# An antibody Fv against a DUF2283 domain

A glutamate projects from a β-strand of the DUF2283 domain-containing protein from a marine sediment metagenome, with tyrosines, a leucine and an aspartate for neighbours. This mix of acidic and nonpolar side chains was the site for a designed antibody Fv. All structures and binding effects described here were computed, not measured, and may be mistaken.

Target sequence: MIKHVEYDRKANAIYIYFSDKAVAHTKKLDDMRYIDYDSEDAIVGVELLRVNDAVITDNLPNRAEIERALANKGIRAYA

Starting design: VH: DVQLQESGPGLVKPSQSLSLTCSVTGYEINRIHPLSWIRQFPGNKLEWMGYIIVGDYTNFNPSLKSRFSITRDTSKNQFFLKLNSVTTEDTATYYCTRIQFGSYAMDFWGQGTSVTVSS VL: DIQLTQTTSSLSASLGDRVTISCRASQDISNELNWYQQKPDGTVKLLIYYASKLYSGVPSRFTASGSGRDYSLAISNLEQEDIATYFCQQYNDDVLTFGGGTKLEIK

Folding the sequences together gives this model.
């Protein structure tokens, strides 16, 4: 469940918050997509970079919810 | 844990350029959080100098005009300050920081490095 | 640029006291204000972000409030480790600025 979405158009980046807990480790999907986890391996957030180009949503947690959030920001998503 | 560490010369002559390095561990600098330089003058006044974000977009304090630049080397996980044409008024303690994306709060600071500009 | 004024440059208090540090902006900054603690050795830590939100790991005896142009940081049950200089910082515009600092001493 998404708690909050931060979008900075100048930075060309989005951070999607799932919890307020501290980040303990990060999974790198690629140079544009990172998943942050707490110390209990629960998702803290999703970091999306270069979002004006496009965002690949494959393997993202809560993919449908994220795709809706991207659409609301006018960001094209790909499978 | 995220750690930042400043390094560089402690003494620079007027009219020369100041170059400092920030070495970052525990955080990959090619990620979302901006990276920033702050300086503290004698008498405790803090001045934000600028930040760099992913994609190399920069935002600099207008007070520094064209004298100031920030660059980075993601392969070494380092970012750099360069300040040209220094004067004694640039004598300060220099800090590198990480800025929390969204709140623009500097959530991690280096320990600071003292720089004196003197002939 | 947005100026931040901390009218009290230093204050003295006793262990166990409650103190309040003020920060006034030259214009409405819509809660876009953070608070920092700088220890005597130069170490700086984030305390409060977005006017009132406590940063992770900061003791709950630190609280903050404010809106518009007027903001404050309160420290309850003062401890020896609270000897420091406290700075506010705004990000309402493109130029980040700091207040002049308030030095807290324990007598």
């Amino acid at each position: 469940m998404i708690k909050h979405v931060e979008y900075d158009r100048k930075a060309n980046a989005i951070y999607i918050y799932f919890s307020d807990k501290a980040v303990a480790h990060t999974k790198k999907l690629d140079d544009m997509r990172y998943i942050d986890y707490d110390s209990e391996d629960a998702i803290v957030g999703v970091e999306l970079l270069r979002v004006n180009d496009a965002v690949i949503t494959d393997n993202l947690p809560n993919r449908a919810e994220i795709e809706r959030a991207l659409a609301n920001k006018g960001i094209r998503a790909y499978a | 844990d995220v750690q930042l560490q400043e390094s560089g010369p402690g003494l620079v002559k007027p009219s020369q350029s100041l170059s400092l390095t920030c070495s970052v561990t525990g955080y990959e600098i090619n990620r979302i959080h901006p990276l920033s330089w702050i300086r503290q003058f004698p008498g405790n006044k803090l001045e934000w100098m600028g930040y760099i974000i992913v994609g190399d977009y920069t935002n600099f304090n207008p007070s520094l005009k064209s004298r100031f630049s920030i660059t980075r080397d993601t392969s070494k996980n380092q970012f750099f300050l360069k300040l040209n044409s220094v004067t004694t008024e640039d004598t300060a303690t220099y800090y590198c920081t990480r800025i929390q994306f969204g709140s623009y709060a500097m959530d991690f600071w280096g320990q600071g490095t003292s720089v004196t500009v003197s002939s | 640029d947005i100026q931040l004024t901390q009218t009290t440059s230093s204050l003295s208090a006793s262990l166990g006291d409650r103190v309040t540090i003020s920060c006034r902006a030259s214009q409405d900054i819509s809660n876009e204000l953070n608070w920092y603690q700088q220890k005597p050795d130069g170490t700086v830590k984030l305390l409060i972000y977005y006017a009132s939100k406590l940063y992770s790991g900061v003791p709950s005896r630190f609280t903050a409030s404010g809106s518009g142009r007027d903001y404050s940081l309160a420290i309850s049950n003062l401890e020896q480790e609270d000897i420091a200089t406290y700075f506010c910082q705004q990000y309402n515009d493109d130029v980040l600025t700091f207040g002049g600092g308030t030095k807290l001493e324990i007598k």

Numbering runs sequentially along each chain. H: and L: mark the antibody's heavy and light chains, and residues without a prefix belong to the target.

In the starting model, CDR-H1 lay against that glutamate, Glu47. CDR-H2 met Leu49 and the loop residues Lys10 and Ala11, while CDR-H3 covered the strands bearing Glu6, Asp8, Ala13 and Tyr15. Each variant was made from the best design so far and compared with it.

## H:Glu28Leu, H:Arg31Ala, H:Ile32Met and H:Tyr57Trp

In CDR-H1, H:Glu28 formed a salt bridge with Lys28, H:Arg31 paired with Asp36 and Glu47, and H:Ile32 lay against Ala13, Ile14, Tyr15, Glu47 and Leu49. H:Tyr57 of CDR-H2 touched Lys10. With all four replaced, predicted affinity fell sharply. No reliable complex emerged, and no single substitution could be blamed.

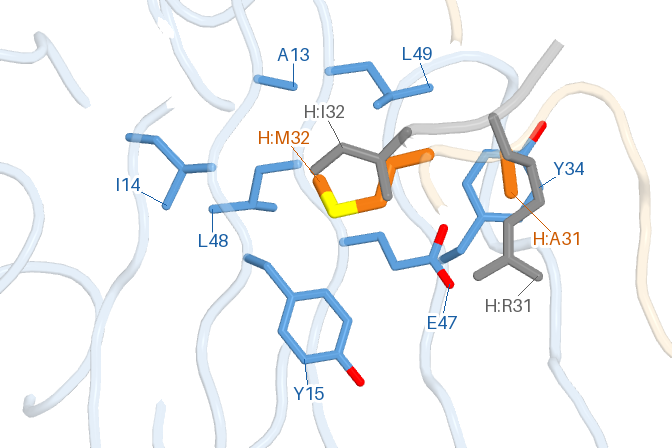
H:Ile32Met and H:Arg31Ala near Tyr15, Tyr34, Glu47 and Leu49, with old side chains gray, new ones orange and target residues blue. In every panel, a dashed line is a polar contact in that particular model; the text goes by what most predictions agree on, which may be fewer bonds.

## H:Arg31Ile

Besides its salt bridges, H:Arg31 hydrogen-bonded to Thr26 and rested against Tyr34. Isoleucine here weakened predicted binding. It touched Thr26 and Glu47, and the antibody shifted, gaining contacts with Asp8, Lys10 and Ile14 while H:Ile32 and H:Tyr57 lost some of theirs. The rearrangement apparently could not repay the lost charge pairing.

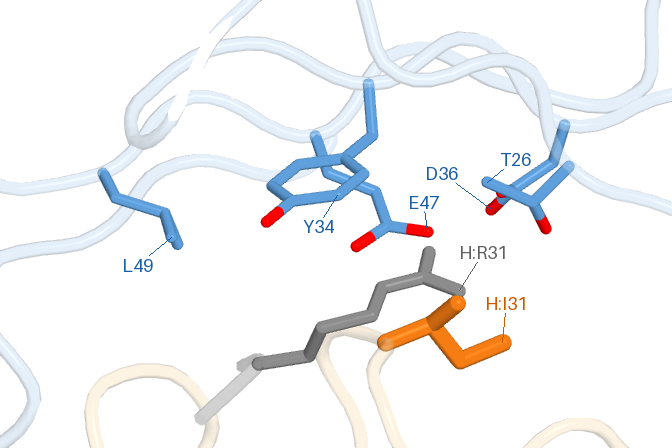
H:Arg31Ile beside Thr26, Tyr34, Asp36 and Glu47.

## H:Arg31Thr

The same arginine, paired with Asp36 and Glu47, was exchanged for a small polar residue. Modelled binding became much worse, and the antibody had no dependable placement. Threonine can hydrogen-bond, but it probably lacked the reach and charge these carboxylates require.

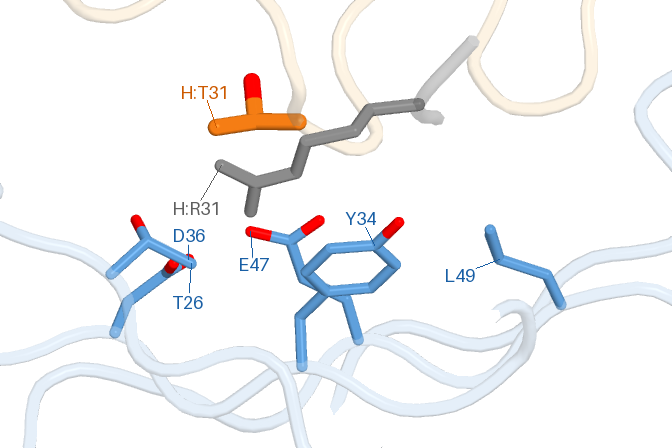
H:Arg31Thr beside Thr26, Asp36 and Glu47.

## H:Phe101Ser

H:Phe101 of CDR-H3 laid its ring across Glu6, Asp8, Ala13 and Tyr15. Once it became serine, the antibody was predicted to bind far more loosely. Serine hydrogen-bonded to Asp8 but reached none of the others, and H:Ile32 lost touch with Tyr15 and Leu49. A small polar group seemed a poor trade for broad nonpolar coverage.

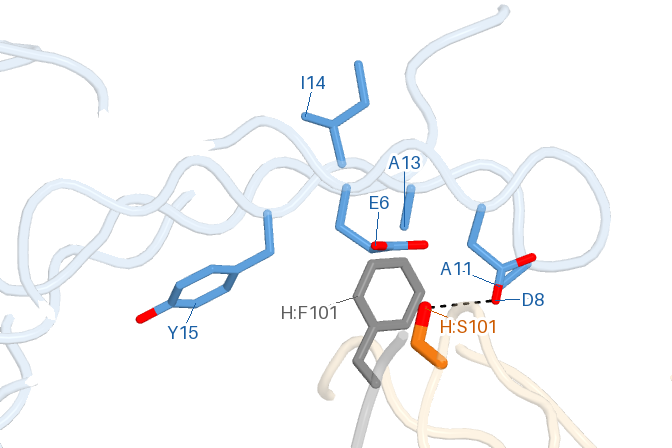
H:Phe101Ser with Glu6, Asp8, Ala13 and Tyr15.

## H:Glu28Val and H:Ile32Val

These substitutions replaced the partner of Lys28 and shortened the side chain lying between Tyr15 and Leu49. With the pair, computed affinity dropped steeply, and no trustworthy structure resulted. Lost charge pairing, thinner packing or both could have been responsible.

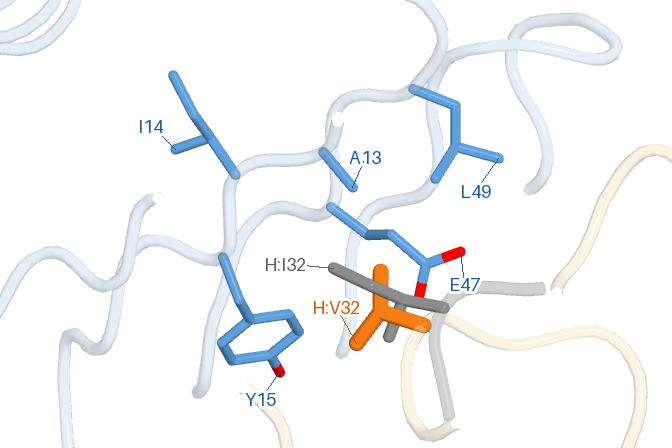
H:Ile32Val among Ala13, Ile14, Tyr15, Glu47 and Leu49.

## H:Ile32Pro

In addition to its side-chain packing, H:Ile32 made a backbone hydrogen bond with Glu47. Proline greatly weakened predicted binding and left the docking uncertain. It has no amide hydrogen and restricts the backbone, so it may have disrupted that bond or the shape of the loop.

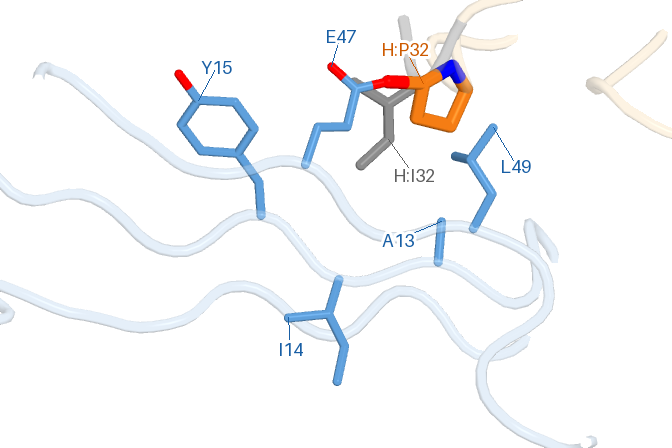
H:Ile32Pro near Tyr15, Glu47 and Leu49.

## H:Ile99Leu

H:Ile99 in CDR-H3 had no persistent contact with the target. When it was exchanged for its isomer leucine, predicted binding improved, and this variant became the best design so far. Leucine made no lasting contact either, so the contacts did not explain the gain. Its different branching may have helped support the loop.

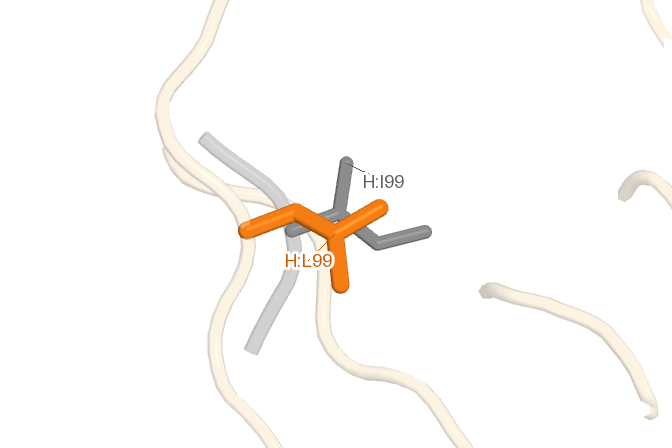
H:Ile99Leu, with no target residue close enough to be drawn.

## H:Ile32Val, H:Val54Leu, H:Tyr57Asp and H:Met106Ala

H:Ile32 and H:Val54 both touched Leu49, H:Tyr57 lay against Lys10, and H:Met106 had no steady target partner. Once these substitutions were made, the antibody was expected to bind much more loosely, and no credible complex formed. Valine at H:32 had now appeared in two unfavourable variants, though never alone.

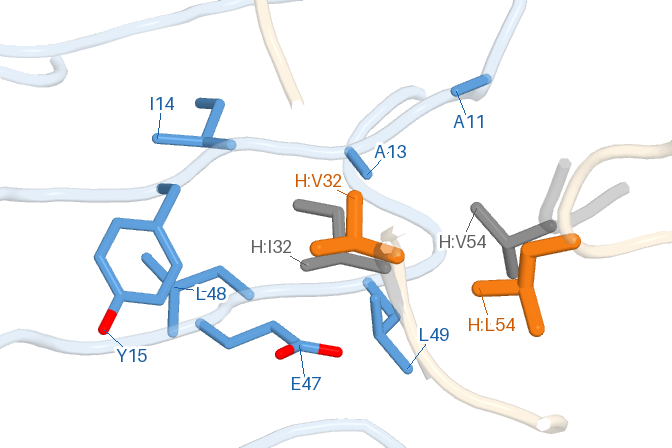
H:Ile32Val and H:Val54Leu near Ala11, Tyr15, Glu47 and Leu49.

## H:Arg31His

In the best design so far, H:Arg31 still paired with Asp36 and Glu47 and leaned on Tyr34. With histidine, predicted affinity fell a long way. The ring touched Thr26, Tyr34 and Glu47 but formed no salt bridge, and H:Glu28 parted from Lys28. Shorter than arginine and mostly neutral at physiological pH, histidine probably could not satisfy the acidic pair.

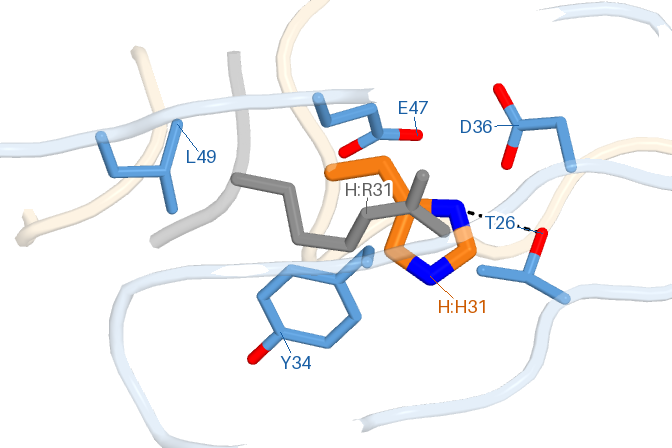
H:Arg31His beside Thr26, Tyr34, Asp36 and Glu47.

## H:Gly55Asn and L:Glu32Lys

Neither H:Gly55 in CDR-H2 nor L:Glu32 in CDR-L1 engaged the target steadily. Together the substitutions strengthened predicted binding, and both were carried forward. H:Asn55 hydrogen-bonded to the backbone of Lys10 and Ala11 and nestled against Ala11, as suits an amide beside an exposed loop. L:Lys32 made no lasting contact, but its charge may have complemented the acidic site, so the credit could not be divided.

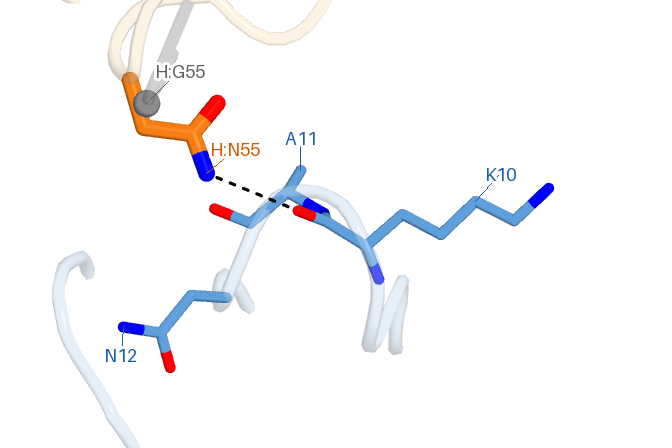
H:Gly55Asn beside Lys10, Ala11 and Asn12.

## H:Ile32Arg, H:Pro34Gly, H:Asp56Gly and L:Tyr91Ser

Of these residues, only H:Ile32 held the target, through its packing from Ala13 to Leu49 and its backbone bond with Glu47. With this set, modelled binding got better, and the variant became the best design so far.

H:Arg32 kept the backbone bond, lay along Tyr15 and added a salt bridge to Glu47, while giving up Ala13, Ile14 and Leu49. The other new residues made no steady contact. Elsewhere, H:Tyr51 and H:Ile53 engaged Lys10 and H:Tyr104 settled against Asp8, whereas H:Glu28 released Lys28 and Tyr34, and H:Phe101 lost a backbone bond with Tyr17. The added positive charge was a plausible contributor, but no variant isolated it.

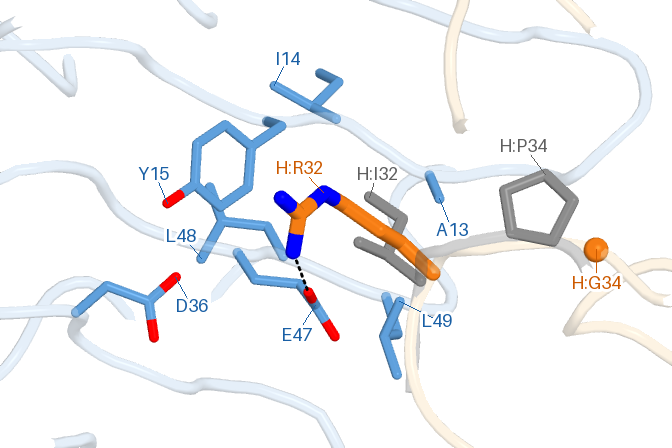
H:Ile32Arg and H:Pro34Gly near Tyr15, Asp36, Glu47 and Leu49.

## H:Arg32Tyr, H:Val54Met, H:Phe101Arg and L:Tyr50His

H:Arg32 paired with Glu47, H:Val54 touched Leu49, H:Phe101 covered Glu6, Asp8 and Ala13 through Tyr15, and L:Tyr50 of CDR-L2 hydrogen-bonded to Glu6. Once all were substituted, the antibody was predicted to bind far more loosely, with no well-defined orientation. Too many contacts were altered at once to single out a cause.

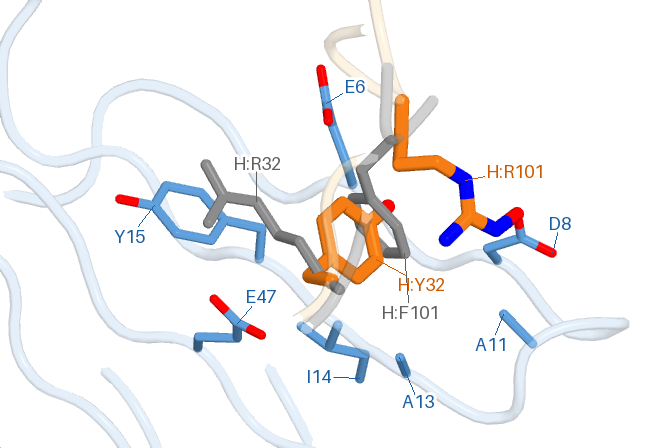
H:Arg32Tyr and H:Phe101Arg near Glu6, Asp8, Tyr15 and Glu47.

## H:Arg31Glu and H:Arg32Trp

Both arginines formed salt bridges with Glu47, and H:Arg31 also reached Asp36. With these substitutions, computed affinity fell heavily, and the complex could not be modelled reliably. The pair removed both positive charges and introduced a carboxylate that the acidic patch would probably repel.

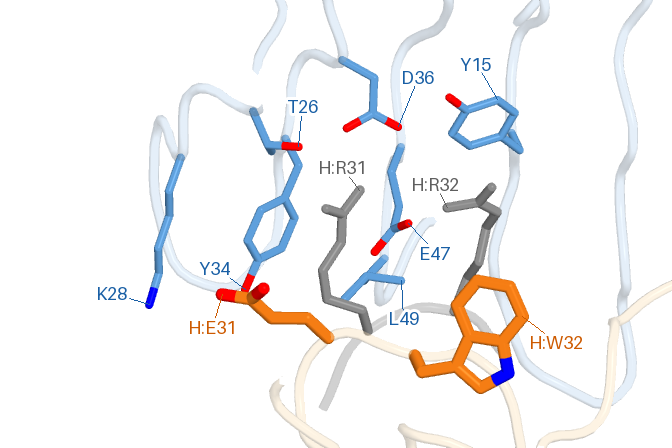
H:Arg31Glu and H:Arg32Trp laid onto the earlier design's pose, near Tyr15, Asp36 and Glu47.

## H:Phe101Tyr

This substitution added a hydroxyl to the ring covering Glu6, Asp8, Ala13, Ile14 and Tyr15. It greatly weakened predicted binding. Tyrosine hydrogen-bonded to the Glu6 backbone and still touched Glu6 and Asp8, but left the other residues. L:Tyr50 lost its bond to Glu6, while H:Val54 gained Ala11. As with serine, a new hydrogen bond apparently could not replace the packing around Ala13 and Tyr15.

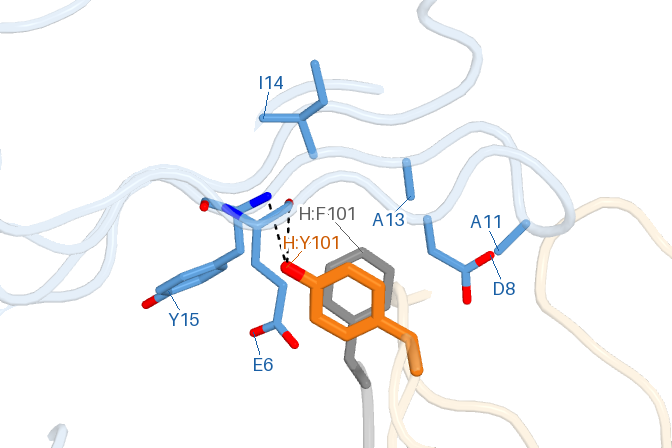
H:Phe101Tyr with Glu6, Asp8, Ala13, Ile14 and Tyr15.

## H:Leu99Ile and L:Ser91Gly

Neither H:Leu99 nor L:Ser91 of CDR-L3 touched the target consistently. When the first reverted and the second became glycine, predicted binding worsened. The new residues also stayed clear of the target, yet H:Tyr104 no longer rested on Asp8 and L:Tyr50 released Glu6, although H:Val54 reached Ala11. This agreed with an indirect benefit from leucine, but the glycine may also have mattered.

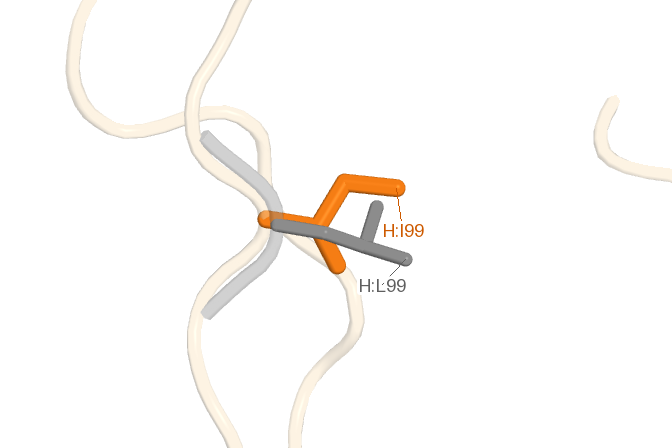
H:Leu99Ile, with no target residue near enough to be shown.

## H:Arg32Trp

H:Arg32 lay against Tyr15 and held Glu47 through both backbone and side chain. With tryptophan as the sole substitution, the antibody was expected to bind much more loosely. The indole still touched Tyr15 and Glu47, and H:Asn55 gained a bond to the Ala11 backbone, but the salt bridge and backbone bond to Glu47 vanished. Since uncharged isoleucine had kept that backbone bond, the ring's bulk probably mattered along with the lost charge.

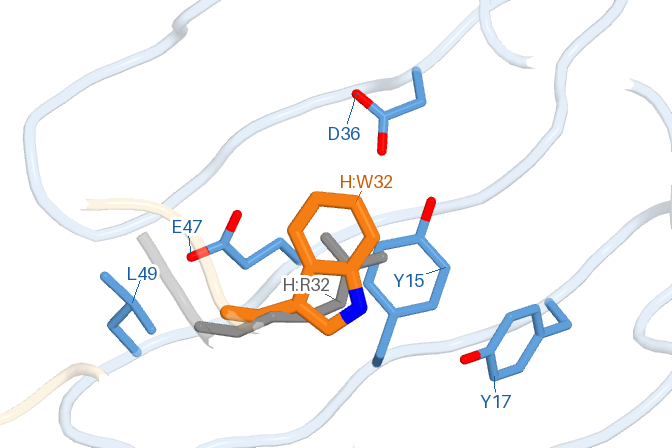
H:Arg32Trp near Tyr15, Glu47 and Leu49.

## H:Arg31Gln and H:Tyr104Phe

H:Arg31 engaged Thr26, Tyr34, Asp36 and Glu47, while H:Tyr104 of CDR-H3 hydrogen-bonded to Asp8 and rested on it. With both substitutions, predicted affinity fell sharply. Glutamine kept Tyr34 and hydrogen-bonded to Glu47 but offered no salt bridge, and phenylalanine only grazed Asp8. H:Tyr51 and L:Tyr50 lost their hydrogen bonds, while H:Glu28 gained Tyr34 and H:Val54 gained Ala11. Each substitution weakened an interaction with a carboxylate, so either could have contributed.

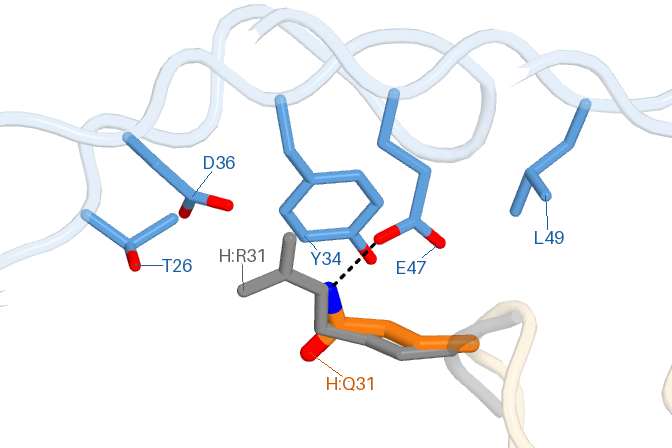
H:Arg31Gln beside Thr26, Tyr34, Asp36 and Glu47.

## H:Gly102His

H:Gly102 of CDR-H3 only brushed Glu6. Histidine left predicted binding essentially unchanged and was not carried forward. Its ring lay against Glu6 and Tyr7, but L:Tyr50 lost its hydrogen bond to Glu6, so gain and loss may have cancelled.

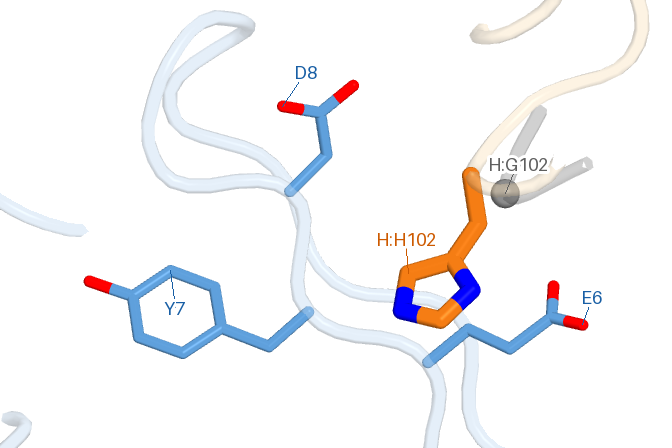
H:Gly102His beside Glu6, Tyr7 and Asp8.

## The final design

The best design overall carried H:Ile32Arg, H:Pro34Gly, H:Gly55Asn, H:Asp56Gly, H:Ile99Leu, L:Glu32Lys and L:Tyr91Ser. It was predicted to bind far better than the starting design, and its interface was modelled with confidence.

Final design: VH: DVQLQESGPGLVKPSQSLSLTCSVTGYEINRRHGLSWIRQFPGNKLEWMGYIIVNGYTNFNPSLKSRFSITRDTSKNQFFLKLNSVTTEDTATYYCTRLQFGSYAMDFWGQGTSVTVSS VL: DIQLTQTTSSLSASLGDRVTISCRASQDISNKLNWYQQKPDGTVKLLIYYASKLYSGVPSRFTASGSGRDYSLAISNLEQEDIATYFCQQSNDDVLTFGGGTKLEIK

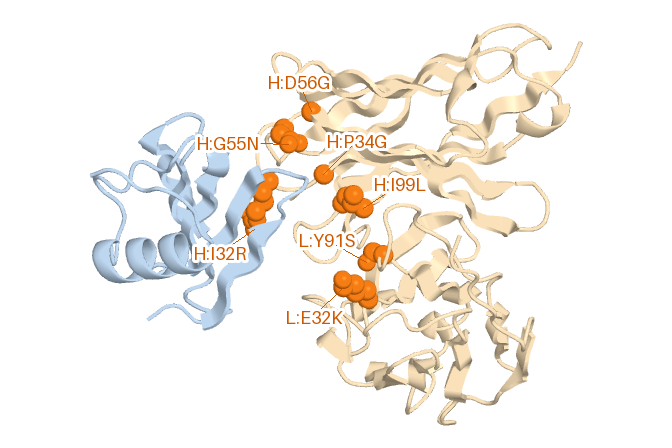
The whole final complex, with the target pale blue, the antibody pale orange and side chains that differ from the start as orange spheres.

## What the target wants from a binder

The predictions favoured long, positively charged side chains at Asp36 and Glu47. Arginine at H:31 reached both, and every replacement tried scored against it, whether alone or in combination. At H:32 they favoured a residue that preserved the backbone bond to Glu47 and lay against Tyr15. Isoleucine and arginine both did so, with arginine present in the best design, whereas proline and tryptophan were costly.

Over Ala13, Ile14 and Tyr15, the models preferred an unadorned phenylalanine ring at H:101. Around it, tyrosine hydroxyls at H:104 and L:50 served Asp8 and Glu6, and H:Val54 touched Leu49. The Lys10–Ala11 loop took hydrogen bonds from H:Tyr51 and H:Asn55, packing from H:Ile53 and H:Tyr57, and a salt bridge from L:Asp94, though none of these supporting contacts was tested alone. Leucine was favoured at H:99 despite making no steady contact.

The changes to avoid, by these predictions, were neutral or acidic residues at H:31, proline or a bulky aromatic ring at H:32, and any trade of the nonpolar packing at H:101 for a hydrogen bond.